Client: The target is the HtaA domain-containing protein from Aurantimicrobium: MTGSPTLRWSIKESLLAYIEKIEDGQIDTTNGASFTDNTFEFVADETATQFDQETGEGIIQFRGSAILTGHWGAMRVEMHDPRITLAQGSGDLATRTNSVISAERFEPFATLTVISNAPDLRAHAALTAAGRMLLGQQYSVGQELSDVEVTWS

The starting minibinder is: MPSLSFFRNAAFNGTPKTLEELEKVLREFRRQYRSGRISSPRDKREARRLARQIIARFLRSQQ

Predicted starting complex, target first:
């Protein structure tokens, strides 16, 4: 039996570097997420995960939050409970967003293109239109983001 | 009161060339924002939008 999956993702390394340069920049994690070596880690919610490692298809639900802030709150990026959905070598990474109407709202943050499924899942990530509104309008739709890595241990 | 008009001009008429210059502009935005000179919810949202616009332009210029 393979272990529980872990998402490792930096979102966008140049943005992290920028946050670390500004005087009030902060990188925070909550609800079980962590940040080490310039990379966020999110643990799986196995009860909501339905993913076939042999085909590289299905849904991997993660738990936890990453929050980037700076410039007295004018810059704020939030990633909550990322969800990866893959089929036929592509898909998306989505973030939970708050809604006064719906508790289960996910917005696609990035499209994913699978590089490899074994021994771990690796994928290129590109910013979606919804992700642009969340990450920062200084980027274009399709902006290359950090590669996504999912490991089973 | 010149607060939003001043900030619109700052947001549209220049891109700071360095992080130090950006931070000086944003400290003035923050000072005006915190002082209560920009008090209505609508004006507060617009001031924050303008600050984000300057930040975005700066970041694009650094690519």
């Amino acid at each position: 039996m393979t272990g529980s999956p872990t998402l490792r993702w930096s979102i966008k390394e140049s943005l992290l570097a920028y946050i670390e340069k500004i005087e009030d920049g902060q990188i925070d994690t909550t609800n079980g997420a962590s940040f080490t070596d310039n990379t966020f880690e999110f643990v799986a919610d196995e009860t909501a995960t339905q993913f076939d490692q042999e085909t590289g298809e299905g849904i991997i639900q993660f738990r936890g939050s990453a929050i980037l802030t700076g410039h007295w709150g004018a810059m704020r990026v939030e990633m909550h409970d990322p969800r990866i959905t893959l089929a036929q070598g592509s898909g998306d990474l989505a973030t939970r967003t708050n809604s006064v109407i719906s508790a289960e709202r996910f917005e696609p943050f990035a499209t994913l293109t699978v590089i490899s499924n074994a021994p771990d899942l690796r994928a290129h990530a590109a910013l979606t239109a919804a992700g642009r509104m969340l990450l920062g309008q200084q980027y274009s739709v399709g902006q290359e983001l950090s590669d996504v890595e999912v490991t089973w241990s | 009161m010149p607060s939003l008009s001043f900030f619109r001009n700052a947001a549209f008429n220049g891109t700071p060339k360095t992080l130090e210059e950006l931070e000086k502009v944003l400290r003035e935005f923050r000072r005006q924002y915190r002082s209560g000179r920009i008090s209505s919810p609508r004006d507060k949202r617009e001031a924050r939008r303008l600050a984000r616009q300057i930040i975005a332009r700066f970041l694009r210029s650094q690519q």

Consultant: All the structures and binding outcomes here are predictions, with no affinity measurements behind them.

Client: The first candidate changes L to F at position 22 and R to K at position 60. How does it compare with the start?

Consultant: Predicted affinity falls sharply. Binder L22 originally grazes target Y18 and H71, while binder R60 rests against target Q138 and hydrogen-bonds to the backbone of Q137. The candidate has no reliable pose, and either mutation could be responsible. The start remains the reference, meaning the best design so far.

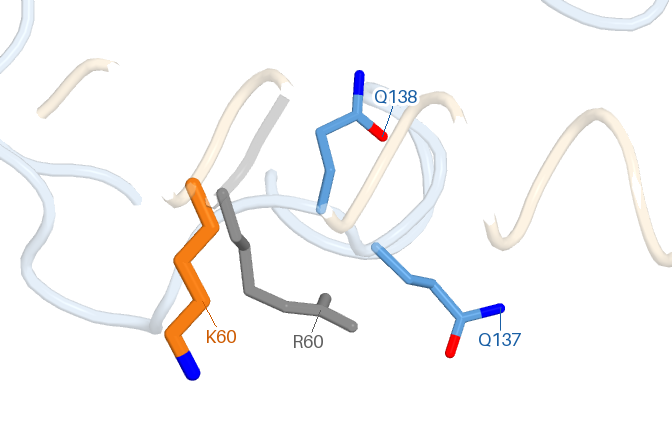
R to K at position 60 near target Q137 and Q138, with the old side chain gray, the new one orange and target residues blue. These views use one predicted model apiece and draw its polar contacts as dashes; only those that persist from model to model count as bonds in the text.

Client: What about L to F at position 59?

Consultant: Predicted binding is improved. In helix 3, both side chains lie against target Y18 and Q138, but the larger aromatic ring may fill that space better. Binder R52 also gains contacts with target M75, L135 and G136, although binder L19 loses target K21 and I22. This becomes the reference.

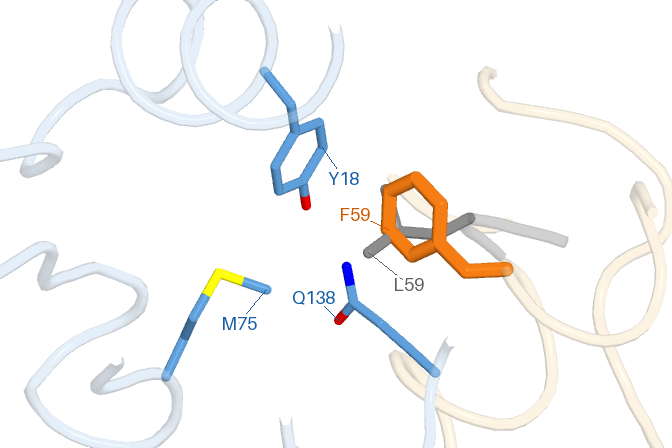
L to F at position 59, with target Y18, M75 and Q138.

Client: And F to W at position 29?

Consultant: Predicted binding is essentially unchanged. Binder F29, in helix 2, leans on target W72, whereas the tryptophan finds no lasting partner. Binder R27 picks up W72 while binder Y33 lets go of it, so gains and losses may cancel. The reference keeps F29.

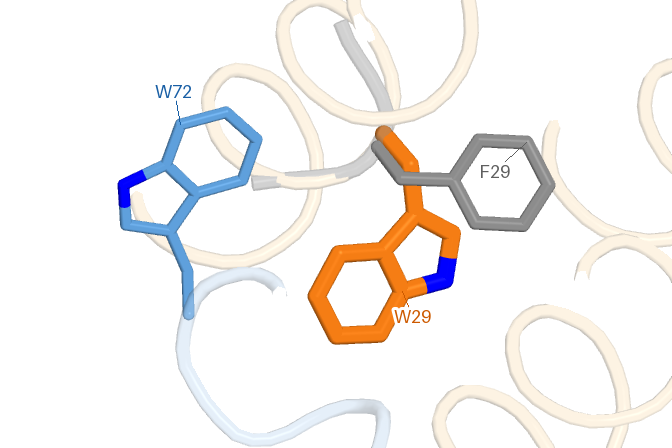
F to W at position 29 near target W72, with the old binder laid onto the new pose.

Client: What does Q to R at position 53 do?

Consultant: It is expected to hurt. Neither side chain at this helix 3 position touches the target consistently, so the contacts don't explain the drop. Q53 stays.

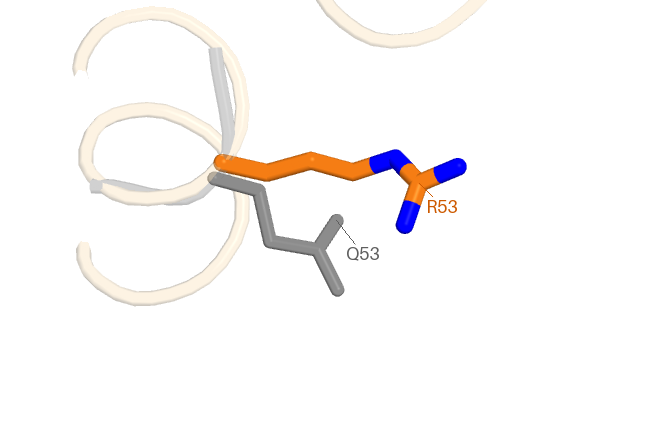
Q to R at position 53, with no target residue close enough to draw.

Client: How about Q to A at position 63?

Consultant: Predicted affinity stays about level. The binder's terminal glutamine touches target Y139 and hydrogen-bonds to S140 and Q143. Alanine gives all that up, which suggests these tail contacts contribute little. The reference stands.

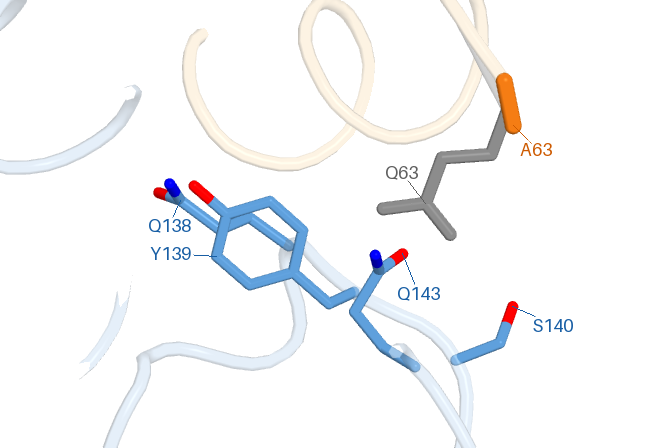
Q to A at position 63, with target Q138, Y139, S140 and Q143.

Client: Suppose we combine P to S at position 2 with R to K at position 30.

Consultant: The modelled interaction gets stronger. Binder position 2 has no stable target contact either way. In helix 2, lysine preserves arginine's salt bridge to target E23 and its packing against W72, while binder L19 regains target K21. These contacts don't reveal which mutation matters, and both enter the reference.

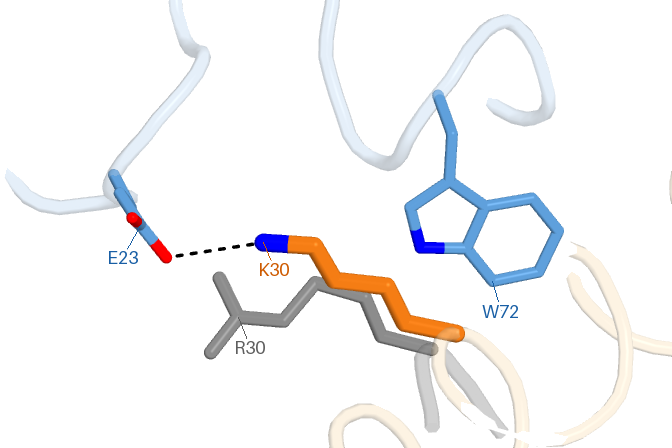
R to K at position 30, with target E23 and W72.

Client: What happens with F to Y at position 7 and F to L at position 29?

Consultant: Predicted binding is greatly reduced. Binder F7, in helix 1, only brushes target W72, and tyrosine has no lasting contact. Leucine at 29 still meets W72, though perhaps less well than an aromatic ring. Binder R48 also loses target G73 and A74, and binder E23 its salt bridge to target K21. The effects can't be separated, and neither mutation is kept.

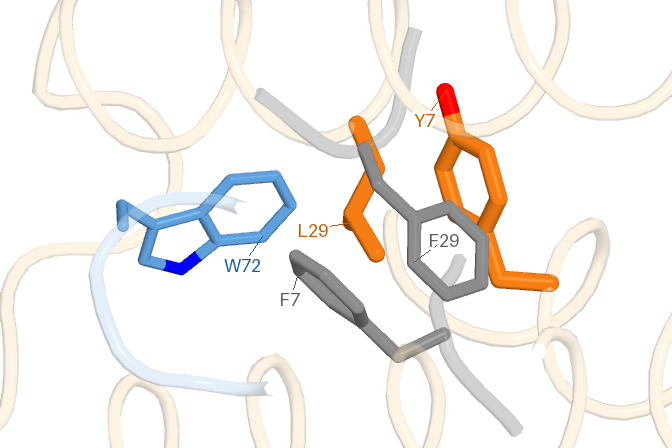
F to Y at position 7 and F to L at position 29, with target W72.

Client: And F to L at position 59 with R to Y at position 60?

Consultant: The pair is predicted to diminish binding severely, leaving no trustworthy pose. It undoes the favorable phenylalanine against target Y18 and Q138, and replaces the arginine that bonds to the backbone of target Q137. Removing a positive charge near target R132 apparently doesn't compensate. Since the start has a pose with L59, the tyrosine is suspect, though not isolated. Both are dropped.

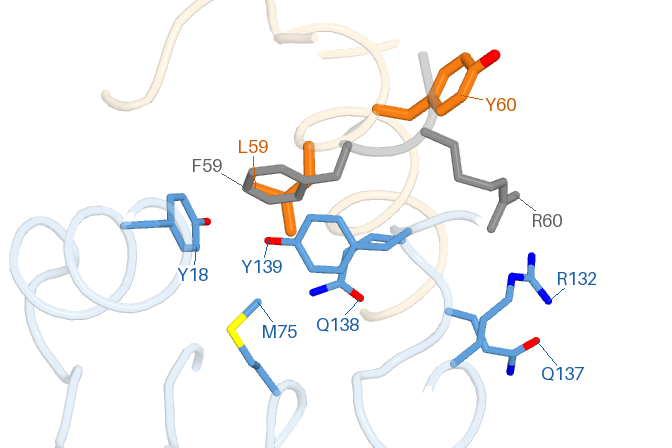
F to L at position 59 and R to Y at position 60, with target Y18, M75, R132 and Q137 to Y139.

Client: What about F to W at position 29 together with R to Y at position 52?

Consultant: Predicted affinity falls steeply, and no convincing pose emerges. In the reference, binder F29 meets target W72. Binder R52, in helix 3, lies along target M75 and G136 and hydrogen-bonds to Q138 and the backbone of L135. A rigid tyrosine may be unable to reproduce that reach and bonding. The reference is retained.

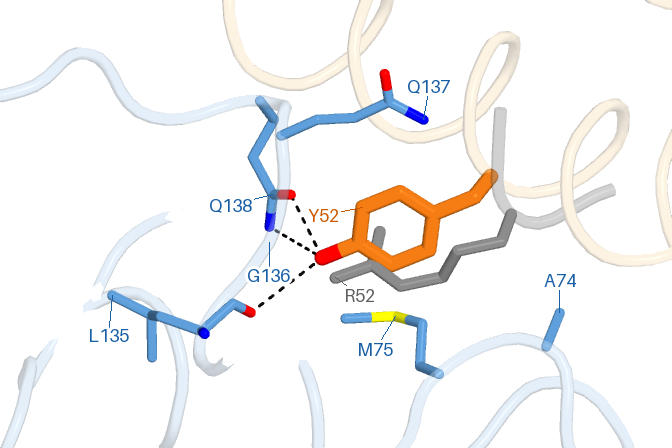
R to Y at position 52, with target A74, M75 and L135 to Q138.

Client: And F to W at position 29 alone, now that the reference has S2 and K30?

Consultant: This time it is expected to help. The ring trades target W72 for A74, binder R27 reaches W72, and binder I55 gains target A74 and M75. That packing seems to outweigh lost salt bridges to target K21 and E23. W29 joins the reference. Its benefit appears to depend on the surrounding sequence, and it implicates Y52 in the previous candidate's loss.

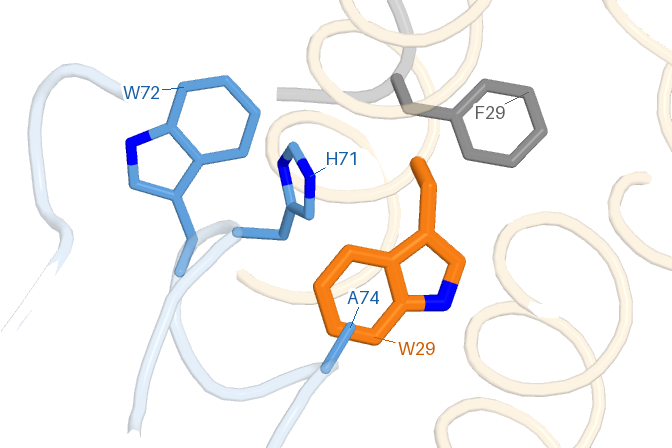
F to W at position 29, with target H71, W72 and A74.

Client: How do R to I at position 48 and I to V at position 55 fare?

Consultant: The modelled interaction gets much weaker, with no dependable pose. Both sit in helix 3, where R48 hydrogen-bonds to the backbone of target G73 and I55 nestles against target H71, A74 and M75. The shorter valine might underfill that patch, but its share of the loss is unknown. Neither is adopted.

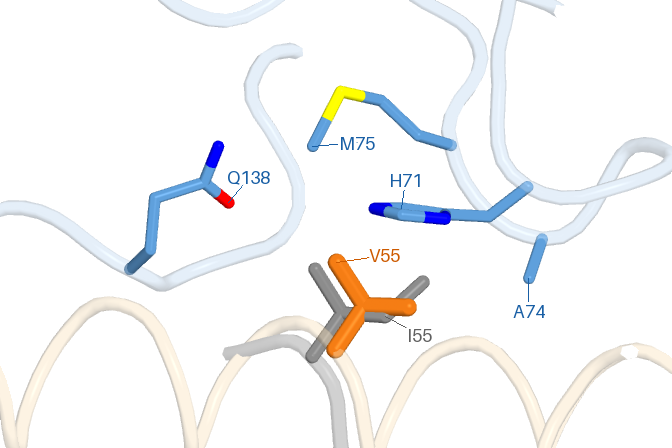
I to V at position 55, with target H71, A74, M75 and Q138.

Client: What about A to G at position 51 and Q to I at position 63?

Consultant: Predicted binding is strongly reduced, and the pose becomes uncertain. Binder A51 only skims target A74, as binder Q63 does target Q138, Y139 and Q143, so lost contacts explain little. Glycine may destabilize helix 3, though isoleucine could also contribute. The reference holds.

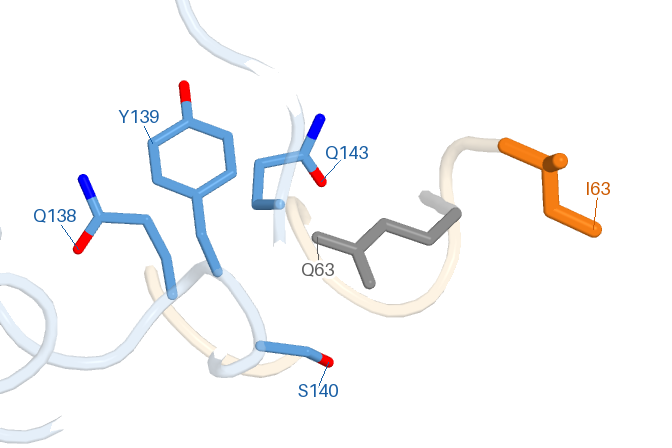
Q to I at position 63, with target Q138, Y139, S140 and Q143.

Client: And L to F at position 26 with R to L at position 48?

Consultant: Together they are predicted to boost binding. In helix 2, residue 26 keeps target H71 and exchanges W72 for A74. Residue 48 gives up its hydrogen bond to target G73 and settles against A74 too. Binder L22 gains target H71, while binder R52 loses target M75 and L135. Nonpolar packing around the small alanine plausibly helps, but neither mutation can take sole credit. Both go into the reference.

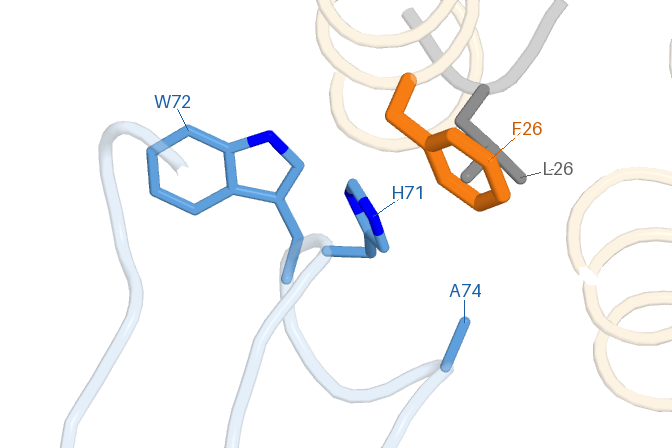
L to F at position 26, with target H71, W72 and A74.

Client: What follows from E to L at position 23 and F to I at position 26?

Consultant: Predicted affinity falls a long way, and there is no credible pose. Binder E23, in helix 2, lies against target E23 and hydrogen-bonds to its backbone, which a leucine side chain cannot do. Isoleucine also removes the ring that meets target H71 and A74. Both are discarded.

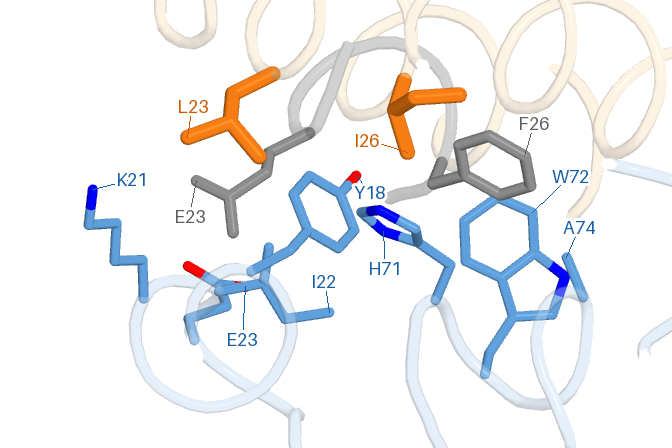
E to L at position 23 and F to I at position 26, with target Y18, K21 to E23, H71, W72 and A74.

Client: How about L to E at position 19 and A to L at position 51?

Consultant: They are expected to hurt badly, leaving the binder without a reliable placement. Binder L19, in helix 2, covers target Y18, K21 and I22, a largely nonpolar surface that may resist a charged glutamate. Leucine at 51 could also crowd target A74, which the alanine just grazes. The cause is unresolved, and neither is kept.

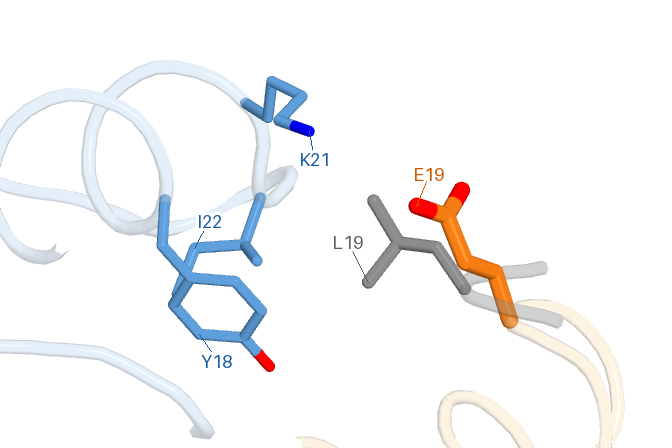
L to E at position 19 near target Y18, K21 and I22, with the variant laid onto the earlier design's pose.

Client: And E to L at position 23 by itself?

Consultant: Predicted binding is again greatly reduced, with no dependable pose. The binder's glutamate sits near the like charge of target E23, yet its backbone hydrogen bond and packing appear to be worth more than any repulsion. This mutation suffices for a large loss, so the earlier pair says little about isoleucine at 26. The glutamate stays.

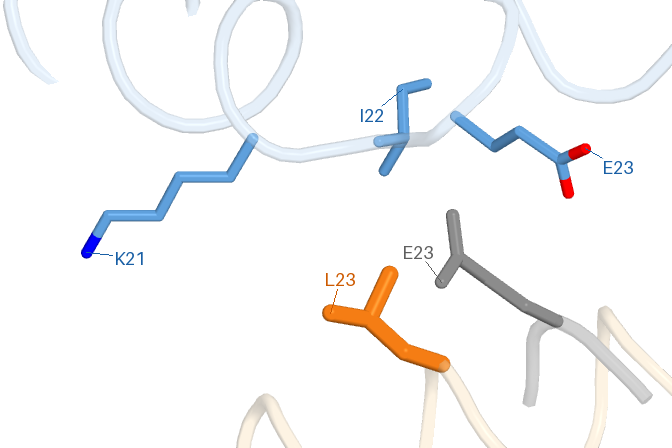
E to L at position 23, with target K21, I22 and E23.

Client: What does L to H at position 22 do?

Consultant: The modelled interaction gets far weaker. In helix 2, leucine rests on target H71, whereas histidine touches and hydrogen-bonds to target Y18. Meanwhile binder L19 loses target I22, and binder I55 loses target A74. The new bond seems a poor trade for that packing, so L22 remains.

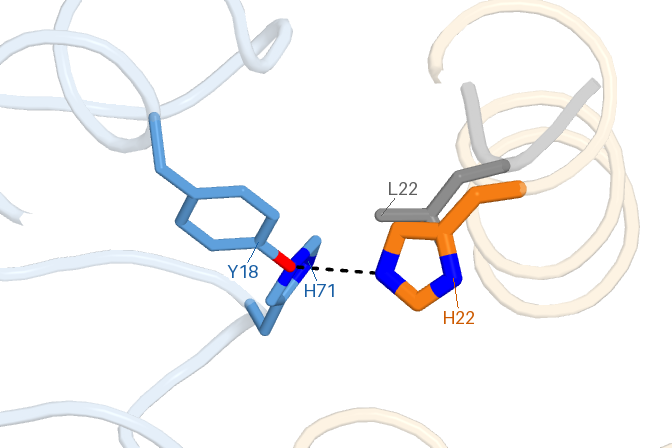
L to H at position 22 near target Y18 and H71, with the old binder laid onto the new pose.

Client: Which design comes out best overall?

Consultant: The one carrying S2, F26, W29, K30, L48 and F59. Its predicted binding is far better than the start's, and its interface is modelled with confidence.

Its sequence is: MSSLSFFRNAAFNGTPKTLEELEKVFREWKRQYRSGRISSPRDKREALRLARQIIARFFRSQQ

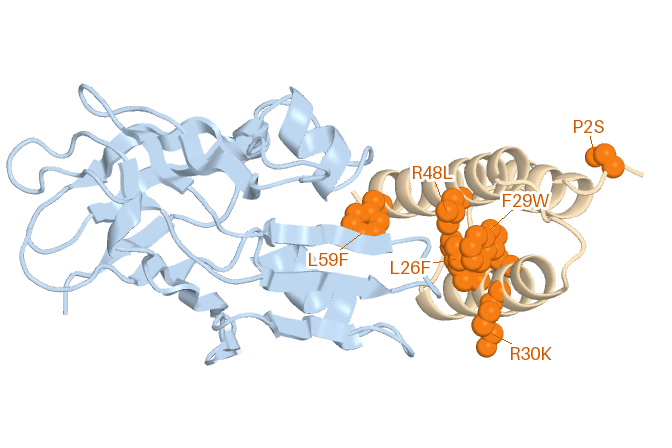
The final complex, with the target pale blue, the binder pale orange and side chains that differ from the start as orange spheres.

Client: So what does this target want from a binder?

Consultant: The predictions favor nonpolar packing from helices 2 and 3 around the target's H71 to A74 loop, M75 and Y18. On the binder, that means leucine at 19 for Y18, K21 and I22, leucine at 22 for H71, and isoleucine at 55 for H71, A74 and M75. Phenylalanine suits 59, against Y18, M75 and Q138. Tryptophan suits 29 in the later sequence, ending up beside K30 on target W72. Binder F26 and L48 are favored as a pair around target A74.

The polar residues to keep are binder E23 and R52, which in the final model bond to the backbones of target E23 and A74 respectively, and R27, which forms a salt bridge with target E23.

The predictions argue against leucine at 23, histidine at 22, arginine at 53 and probably tyrosine at 52. Charge at 19, a smaller residue at 55 and replacements at 51 or 60 also look risky, though those appear only in pairs.